Designing a minibinder against a thioesterase family protein

The target is a thioesterase family protein from Gammaproteobacteria.

Target sequence: MNSDAPFTIHQRIYYEDTDAAGIVYHANYLKFMERARTDWLRHIGMGHQIMKEQGRLLVVTRADVRFRQPARLDDEVSVTAEVSEVKRASLVFRQSVTLNCGQSDEQLLCTGDFVVACLDSATMKPASITKALRSLCLGVTNTSQV

Starting binder: MTEEQKRMSERLLEELRKEAAKGKNYTLINLMLLIIKFNEQMKDGGRVIVEIPLEEIVDFLKKN

Structure prediction before any mutation:
């Protein structure tokens, strides 16, 4: 089923996620975004364990993260994951963290672009993403560009 | 980088080395390395860019 909205997970902010002022540590956004990518891969049937069984690993080699406003203790944020680019041996994810997603007071807190390289698990050298994963990414990526 | 951030980074590097020695969870190892590099790049303001050479990631994933 095609969807107009990006894949989204929800993350409650707990005390352990925050500094003494109740503000989320910046590095924890990397954790939230990693969860969203992992859950997206699982959702499309290409979770990390399945990819590993196919002789492939996915590793982040570059992160470009922009902070706009902080998340705070007890917030529930929405974390998206979309593939914005498909290359032969890598993917680019575009991700956002928002408060009050889908409401009139929706607030963008953080964005990130992640370059994810595909490796052959036996040689640990770059390898082409599988045809299955490529097709799933292009289907989602091309929904509005066919 | 604050003294607290330095201590946190040093502790995380120790944990990364322990996880790499186990060799089990490559996604955790990759995330921990990304966090360490991210904390080293932290500045006040709005944007952090981290790039990790693939060879460095592979070194942590392989037992060397």
């Amino acid at each position: 089923m095609n969807s107009d909205a990006p894949f989204t997970i929800h993350q409650r902010i707990y005390y352990e996620d925050t500094d003494a002022a109740g503000i989320v540590y910046h590095a924890n956004y990397l954790k939230f975004m990693e969860r969203a990518r992992t859950d997206w891969l699982r959702h499309i049937g290409m979770g990390h364990q399945i990819m590993k069984e196919q002789g492939r690993l996915l590793v982040v080699t570059r992160a470009d993260v922009r902070f706009r406003q902080p998340a705070r203790l007890d917030d529930e944020v929405s974390v998206t994951a979309e593939v914005s680019e498909v290359k032969r041996a890598s993917l680019v994810f575009r991700q956002s963290v928002t408060l009050n997603c889908g409401q009139s007071d929706e607030q963008l807190l953080c964005t990130g672009d992640f370059v994810v390289a595909c490796l052959d698990s036996a040689t640990m050298k770059p390898a082409s993403i599988t045809k299955a994963l490529r097709s799933l990414c292009l289907g989602v990526t091309n929904t509005s560009q066919v | 980088m604050t003294e607290e951030q330095k201590r946190m980074s040093e502790r995380l590097l120790e944990e990364l080395r322990k996880e790499a020695a186990k060799g089990k969870n490559y996604t955790l190892i990759n995330l921990m390395l990304l966090i360490i590099k991210f904390n080293e790049q932290m500045k006040d303001g709005g944007r952090v860019i981290v790039e990790i050479p693939l060879e460095e990631i592979v070194d942590f994933l392989k037992k060397n």

All structures and binding outcomes here are computed predictions, and none has been measured in an experiment.

1. Problem: How does the starting binder respond to p.Leu31Phe + p.Leu34Val + p.Ile52Phe + p.Ile57Leu? Solution: Predicted affinity decreases, so the starting design remains the parent, the best design so far. In the binder's second helix, Phe31 keeps leucine's partners, but the shorter Val34 retains target Val60 while losing target Leu30 and Ala63. Phe52 preserves a backbone hydrogen bond to target Thr61, whereas Leu57, in the third helix, no longer touches that residue. Thinner packing may be responsible, though no single mutation can be blamed.

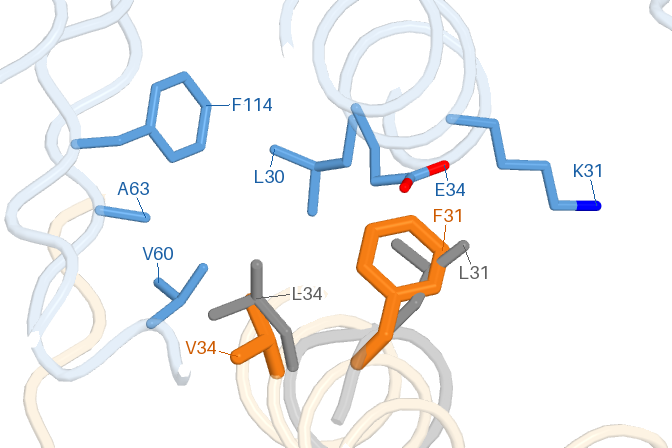
Binder mutations p.Leu31Phe + p.Leu34Val near target Leu30, Lys31, Glu34, Val60 and Ala63, with old side chains gray, new ones orange and target residues blue. Dashes in these pictures mark polar contacts in a single prediction; a bond that most other predictions lack is treated as absent in the text.

2. Problem: What follows from p.Asn30Ile + p.Gly46Ala + p.Arg47Tyr + p.Val48Asn? Solution: Predicted affinity is about the same, and the parent stays. Binder Ile30 still packs against target Val59 and Val60, but cannot make asparagine's side-chain hydrogen bond. The binder also gives up Gly46's backbone bond to target Phe67 and Arg47's salt bridge to target Asp64, while Asn48 keeps the backbone pairing with target Val65. New contacts from binder Glu4 to target Asp19 and Ala20 may compensate, as may removing Arg47's positive charge from beside target Arg66.

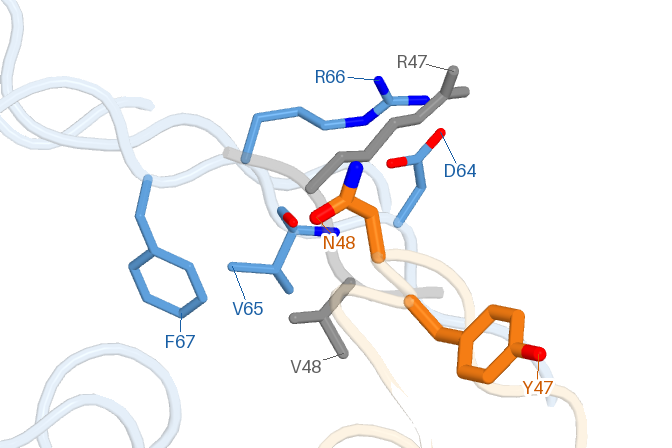
Binder mutations p.Val48Asn + p.Arg47Tyr with target Asp64, Val65, Arg66 and Phe67.

3. Problem: What does one added hydroxyl do in p.Phe38Tyr? Solution: It is predicted to impair binding. Binder Phe38, in the second helix, nestles among target His26, Ala27, Leu30, Val65 and Phe67. Tyrosine keeps these contacts except the one with Phe67, suggesting that this largely nonpolar pocket accommodates a hydroxyl poorly.

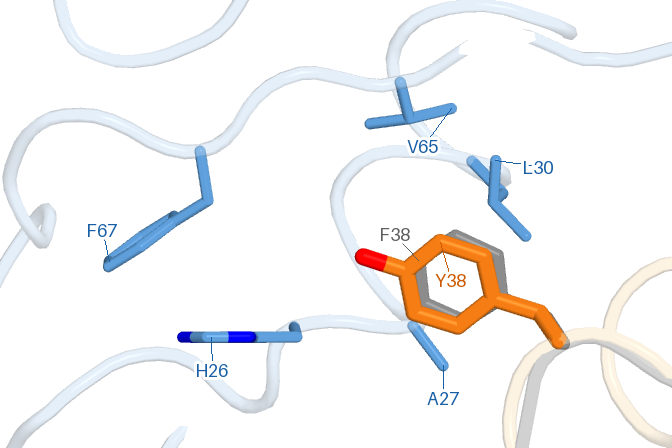
Binder mutation p.Phe38Tyr among target His26, Ala27, Leu30, Val65 and Phe67.

4. Problem: How does p.Leu31Tyr fare? Solution: Predicted affinity falls sharply. Like leucine, binder Tyr31 lies against Leu30, Lys31 and Glu34 on a target helix, but nearby binder Tyr26 loses target His48 and Val59. The ring may fit less well than leucine. Still, Tyr26 loses the same contacts in round 2 without penalty, so contacts alone do not explain the drop.

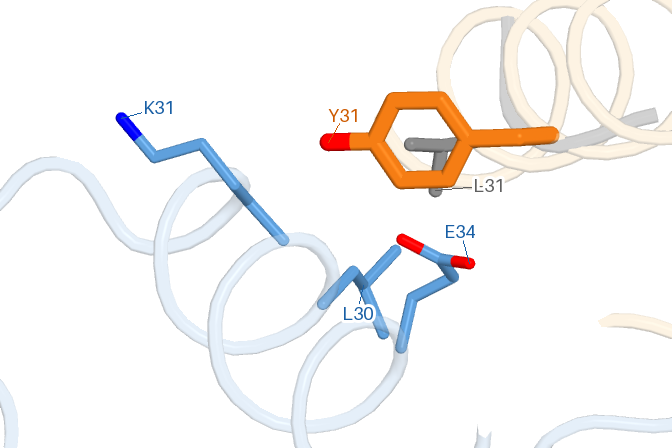
Binder mutation p.Leu31Tyr beside target Leu30, Lys31 and Glu34.

5. Problem: Does trimming a carbon from the binder's strand with p.Ile49Val matter? Solution: The mutation is predicted to be harmless, but brings no clear gain and is not kept. Both side chains rest on target Asp64, and both are branched in a way that suits a strand, which may make them interchangeable here.

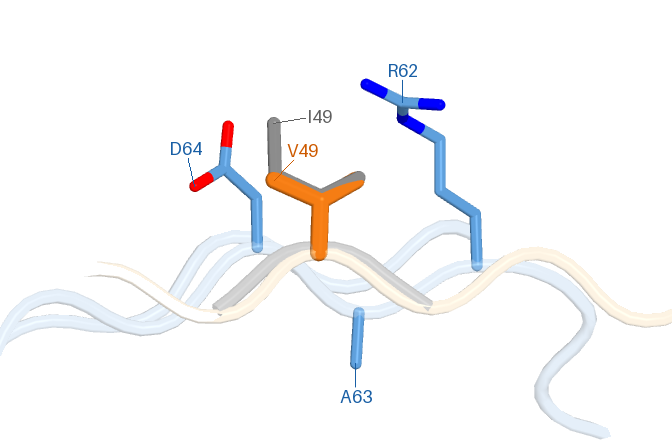
Binder mutation p.Ile49Val near target Arg62, Ala63 and Asp64.

6. Problem: What happens with p.Leu34Lys? Solution: This is predicted to be very harmful, and the binder no longer settles into a reliable position. Its Leu34 sits against target Leu30, Val60 and Ala63, all nonpolar. Lysine would probably bury a charge there with nothing to balance it.

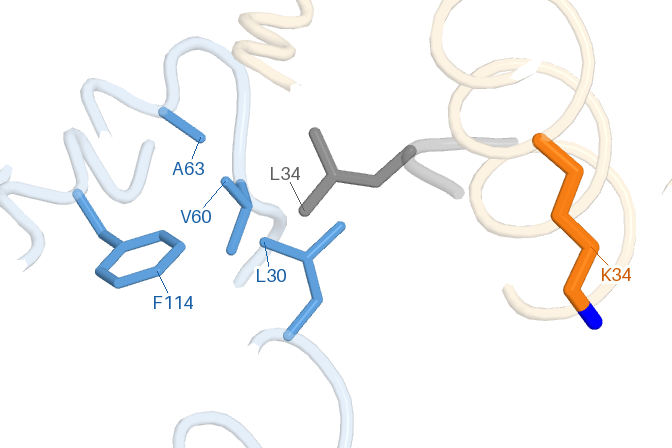
Binder mutation p.Leu34Lys, overlaid on the parent's pose, with target Leu30, Val60, Ala63 and Phe114.

7. Problem: What does lysine do one helical turn away, in p.Leu31Lys? Solution: Predicted affinity decreases greatly. Binder Lys31 forms a salt bridge with target Glu34 but gives up leucine's packing on target Leu30 and Lys31. An exposed charge pair apparently cannot replace a well-fitting nonpolar side chain.

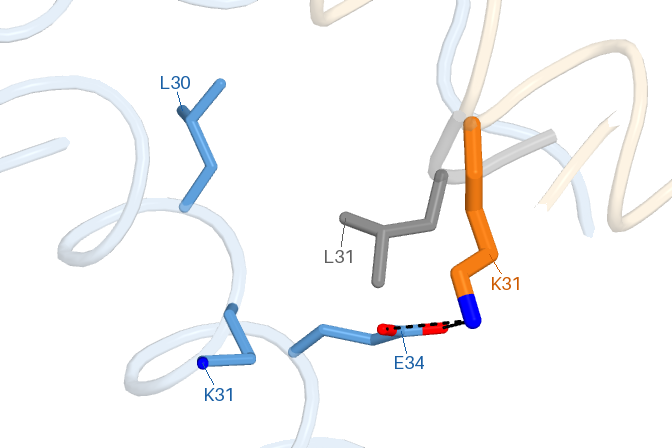
Binder mutation p.Leu31Lys with target Leu30, Lys31 and Glu34.

8. Problem: How does the binder take p.Leu34Lys + p.Gly45Ala + p.Arg47Lys + p.Val48Ile? Solution: Predicted affinity drops steeply, and no trustworthy complex emerges. In the parent, Gly45 has no steady target partner, Arg47 pairs with target Asp64, and Val48 bonds to target Val65 through its backbone. Since p.Leu34Lys does comparable damage alone, the round says little about these loop and strand positions.

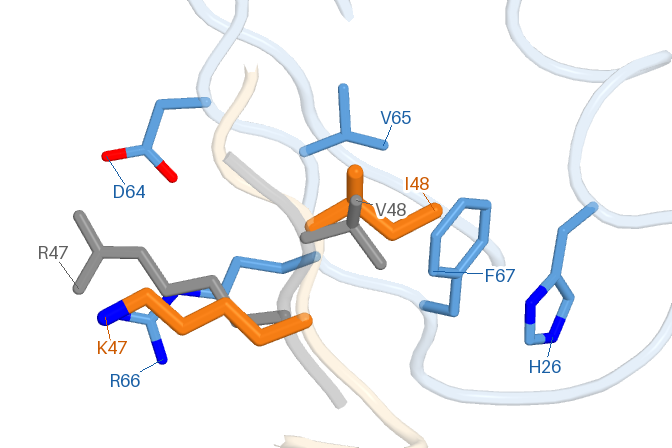
Binder mutations p.Val48Ile + p.Arg47Lys with target His26, Asp64, Val65, Arg66 and Phe67.

9. Problem: What is the effect of p.Leu31Asp + p.Asn39Met + p.Val50Phe + p.Ile57Phe? Solution: The set is predicted to impair binding severely. Binder Met39 and Phe50 add packing on target Ala27 and Ala63, respectively, but Phe57 loses target Thr61. Binder Asp31 abandons target Leu30 and Lys31 and puts a negative charge beside target Glu34. That repulsion is a plausible contributor, although it is not tested alone.

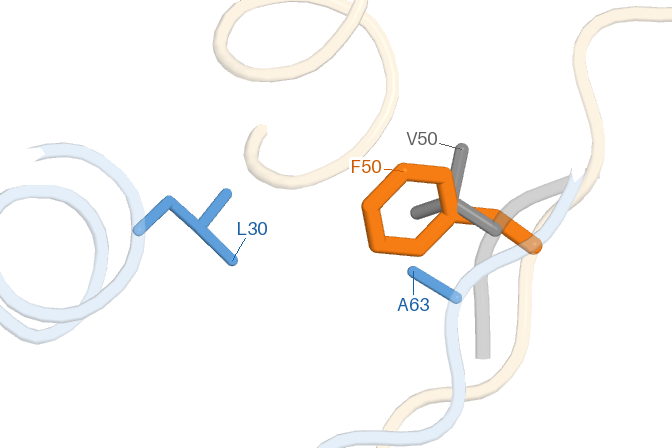
Binder mutation p.Val50Phe near target Leu30 and Ala63.

10. Problem: How does the third helix respond to p.Val58Lys? Solution: Predicted affinity falls. Binder Lys58 still touches Met124 in a target loop, but binder Tyr26 and Leu34 each lose some packing. Valine's compact, uncharged surface probably suits methionine better.

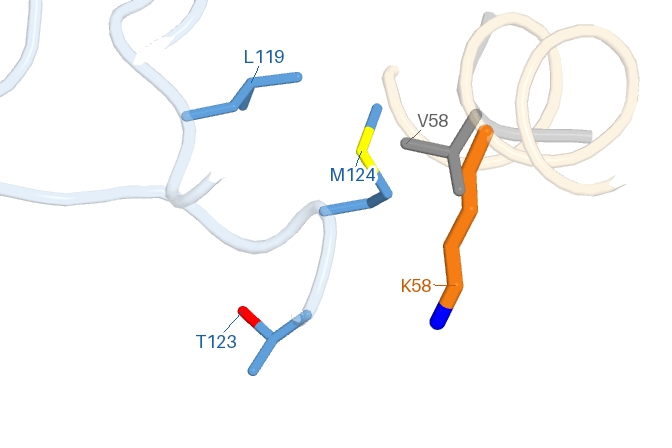
Binder mutation p.Val58Lys near target Leu119, Thr123 and Met124.

11. Problem: What comes of p.Asn39Tyr in the second helix? Solution: Predicted affinity increases, and this variant becomes the parent. Binder Asn39 only grazes target Ala27, whereas tyrosine packs against it. Binder Tyr26 also gains a hydrogen bond to the backbone of target Leu58. Either the broader contact or this adjustment could account for the gain.

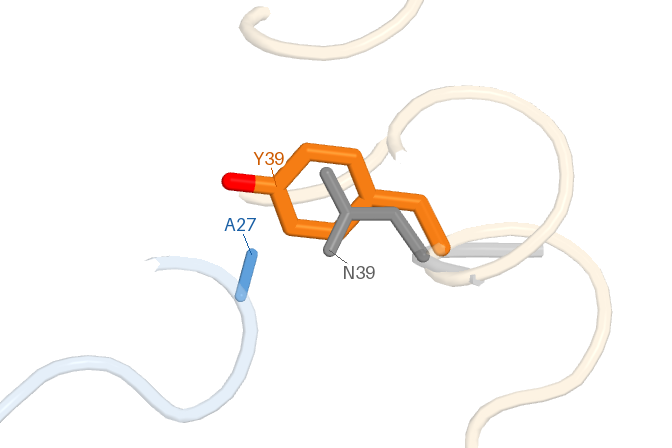
Binder mutation p.Asn39Tyr beside target Ala27.

12. Problem: What does p.Thr27Asn + p.Tyr39Met + p.Val50Gln + p.Ile52Asn do to this parent? Solution: Predicted affinity plunges, and the binder's placement becomes uncertain. The mutations replace the binder residues touching target His48 and Ala27, along with two that pair with the backbone of target Ala63 and Thr61. Glutamine and asparagine can make those backbone bonds too, but may support the strand and its packing less well. Individual effects cannot be separated.

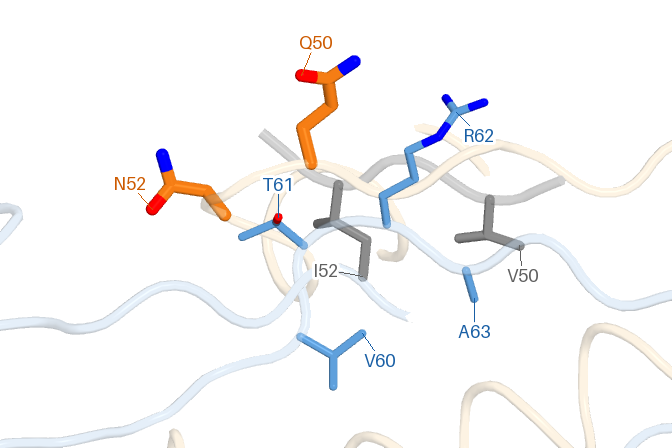
Binder mutations p.Val50Gln + p.Ile52Asn, overlaid on the parent's pose, with target Val60, Thr61, Arg62 and Ala63.

13. Problem: Where does p.Glu4Arg + p.Leu31Ala + p.Phe38Leu + p.Leu54Lys lead? Solution: Together they are predicted to be strongly harmful. Binder Arg4 gains a hydrogen bond to target Tyr25, and Lys54 keeps target Leu119 and Pro126 while reaching Ala117. However, binder Ala31 has no steady contact, and Leu38 loses target His26 and Val65. The lost packing and a charge on a nonpolar patch may outweigh the additions.

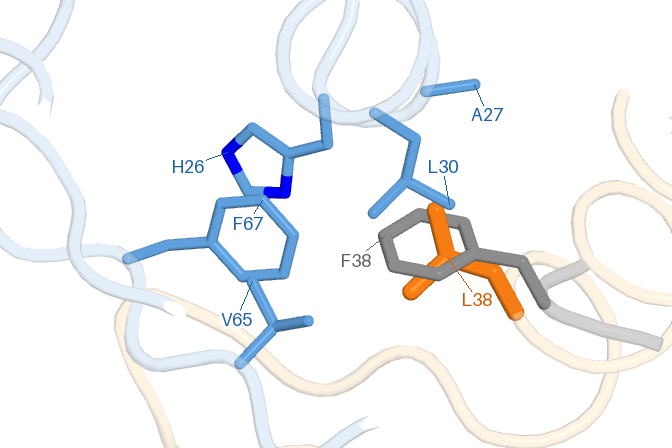
Binder mutation p.Phe38Leu among target His26, Ala27, Leu30, Val65 and Phe67.

14. Problem: What is the result of p.Asn25Asp + p.Tyr39Glu + p.Met42Leu + p.Glu51Asp? Solution: Predicted affinity rises, and all four mutations pass into the new parent. Binder Asp25 lightly touches target Lys52, Leu42 keeps methionine's contact with target His26, and Asp51 preserves the salt bridge to target Arg62. Binder Glu39 merely brushes target Ala27, so a ring is not required there. Added negative charge may complement the target's basic residues, but the contacts reveal no clear cause.

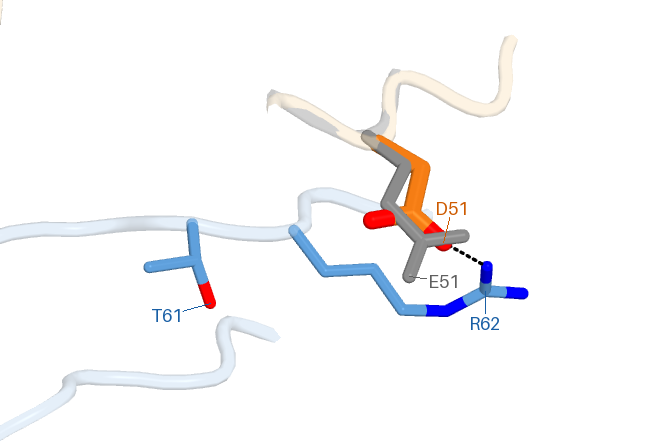
Binder mutation p.Glu51Asp with target Thr61 and Arg62.

15. Problem: Does reversing a loop charge with p.Asp44Lys make a difference? Solution: Predicted affinity is essentially unchanged, and the parent stands. Neither side chain makes steady contact with the target, which probably explains the tolerance, even though contacts shift at binder Glu4 and Tyr26.

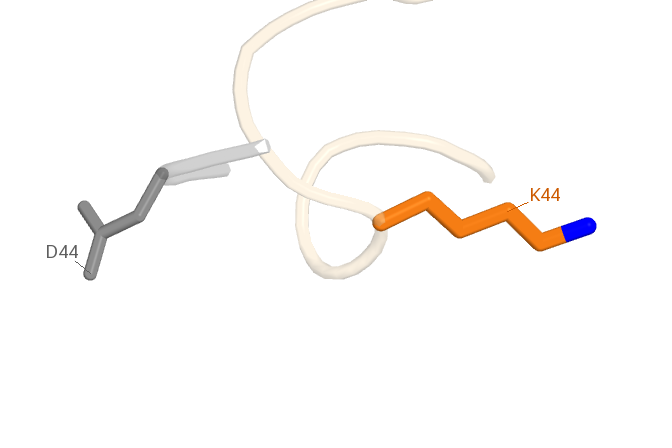
Binder mutation p.Asp44Lys, with the parent overlaid on the new pose and no target residue near enough to draw.

16. Problem: How does p.Leu54Gly turn out? Solution: It is predicted to impair binding greatly. Binder Leu54 packs on target Leu119 and Pro126, while glycine holds neither, and the binder shifts. Removing the side chain likely costs a nonpolar anchor and may also loosen the third helix.

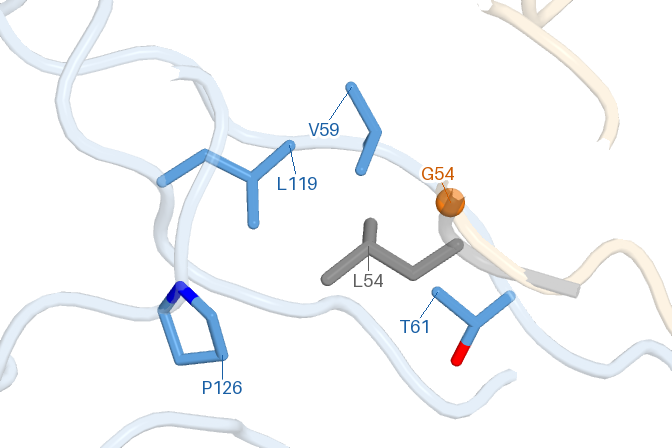
Binder mutation p.Leu54Gly near target Val59, Thr61, Leu119 and Pro126.

17. Problem: What does p.Asn30Tyr do in the second helix? Solution: Predicted affinity decreases substantially. Binder Asn30 packs on target Val59 and Val60 and hydrogen bonds to the latter's backbone. Tyrosine makes no steady contact, and the binder moves so that its Thr27 and Leu28 meet target Val60 instead. Because isoleucine is tolerated within round 2's set, the ring's bulk is a likelier cause than the missing hydrogen bond.

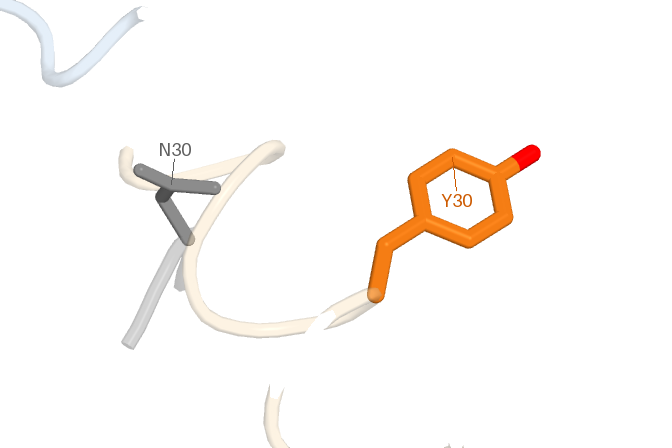
Binder mutation p.Asn30Tyr, with the parent overlaid on the new pose and no target residue near enough to draw.

The best design overall comes from round 14 and carries p.Asn25Asp + p.Asn39Glu + p.Met42Leu + p.Glu51Asp relative to the start. It is predicted to bind better than the starting binder, with a confidently modelled interface.

Final binder: MTEEQKRMSERLLEELRKEAAKGKDYTLINLMLLIIKFEEQLKDGGRVIVDIPLEEIVDFLKKN

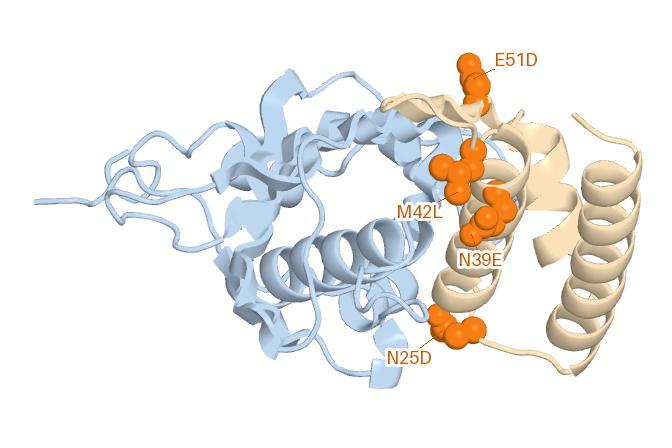
The final complex, with the target pale blue, the binder pale orange and side chains that differ from the start as orange spheres.

The predictions favor a binder that pairs its strand with the target's backbone from Thr61 to Phe67 and packs nonpolar side chains alongside. On the binder, they favor Phe38 in the pocket by target Val65 and Phe67, Leu34 on target Leu30 and Val60, and Leu31 against the target helix at Glu34. In the third helix, they favor Leu54 on target Leu119 and Pro126, and Val58 on target Met124. Binder position 30 suits a modestly sized residue such as asparagine.

Around this core, the best design keeps an acidic residue facing target Arg62 and adds acids at binder positions 25 and 39, though their separate value is untested. Binder positions 44 and 49 tolerate the substitutions tried. The predictions argue against lysine at binder positions 31, 34 or 58, tyrosine at 30, 31 or 38, and glycine at 54.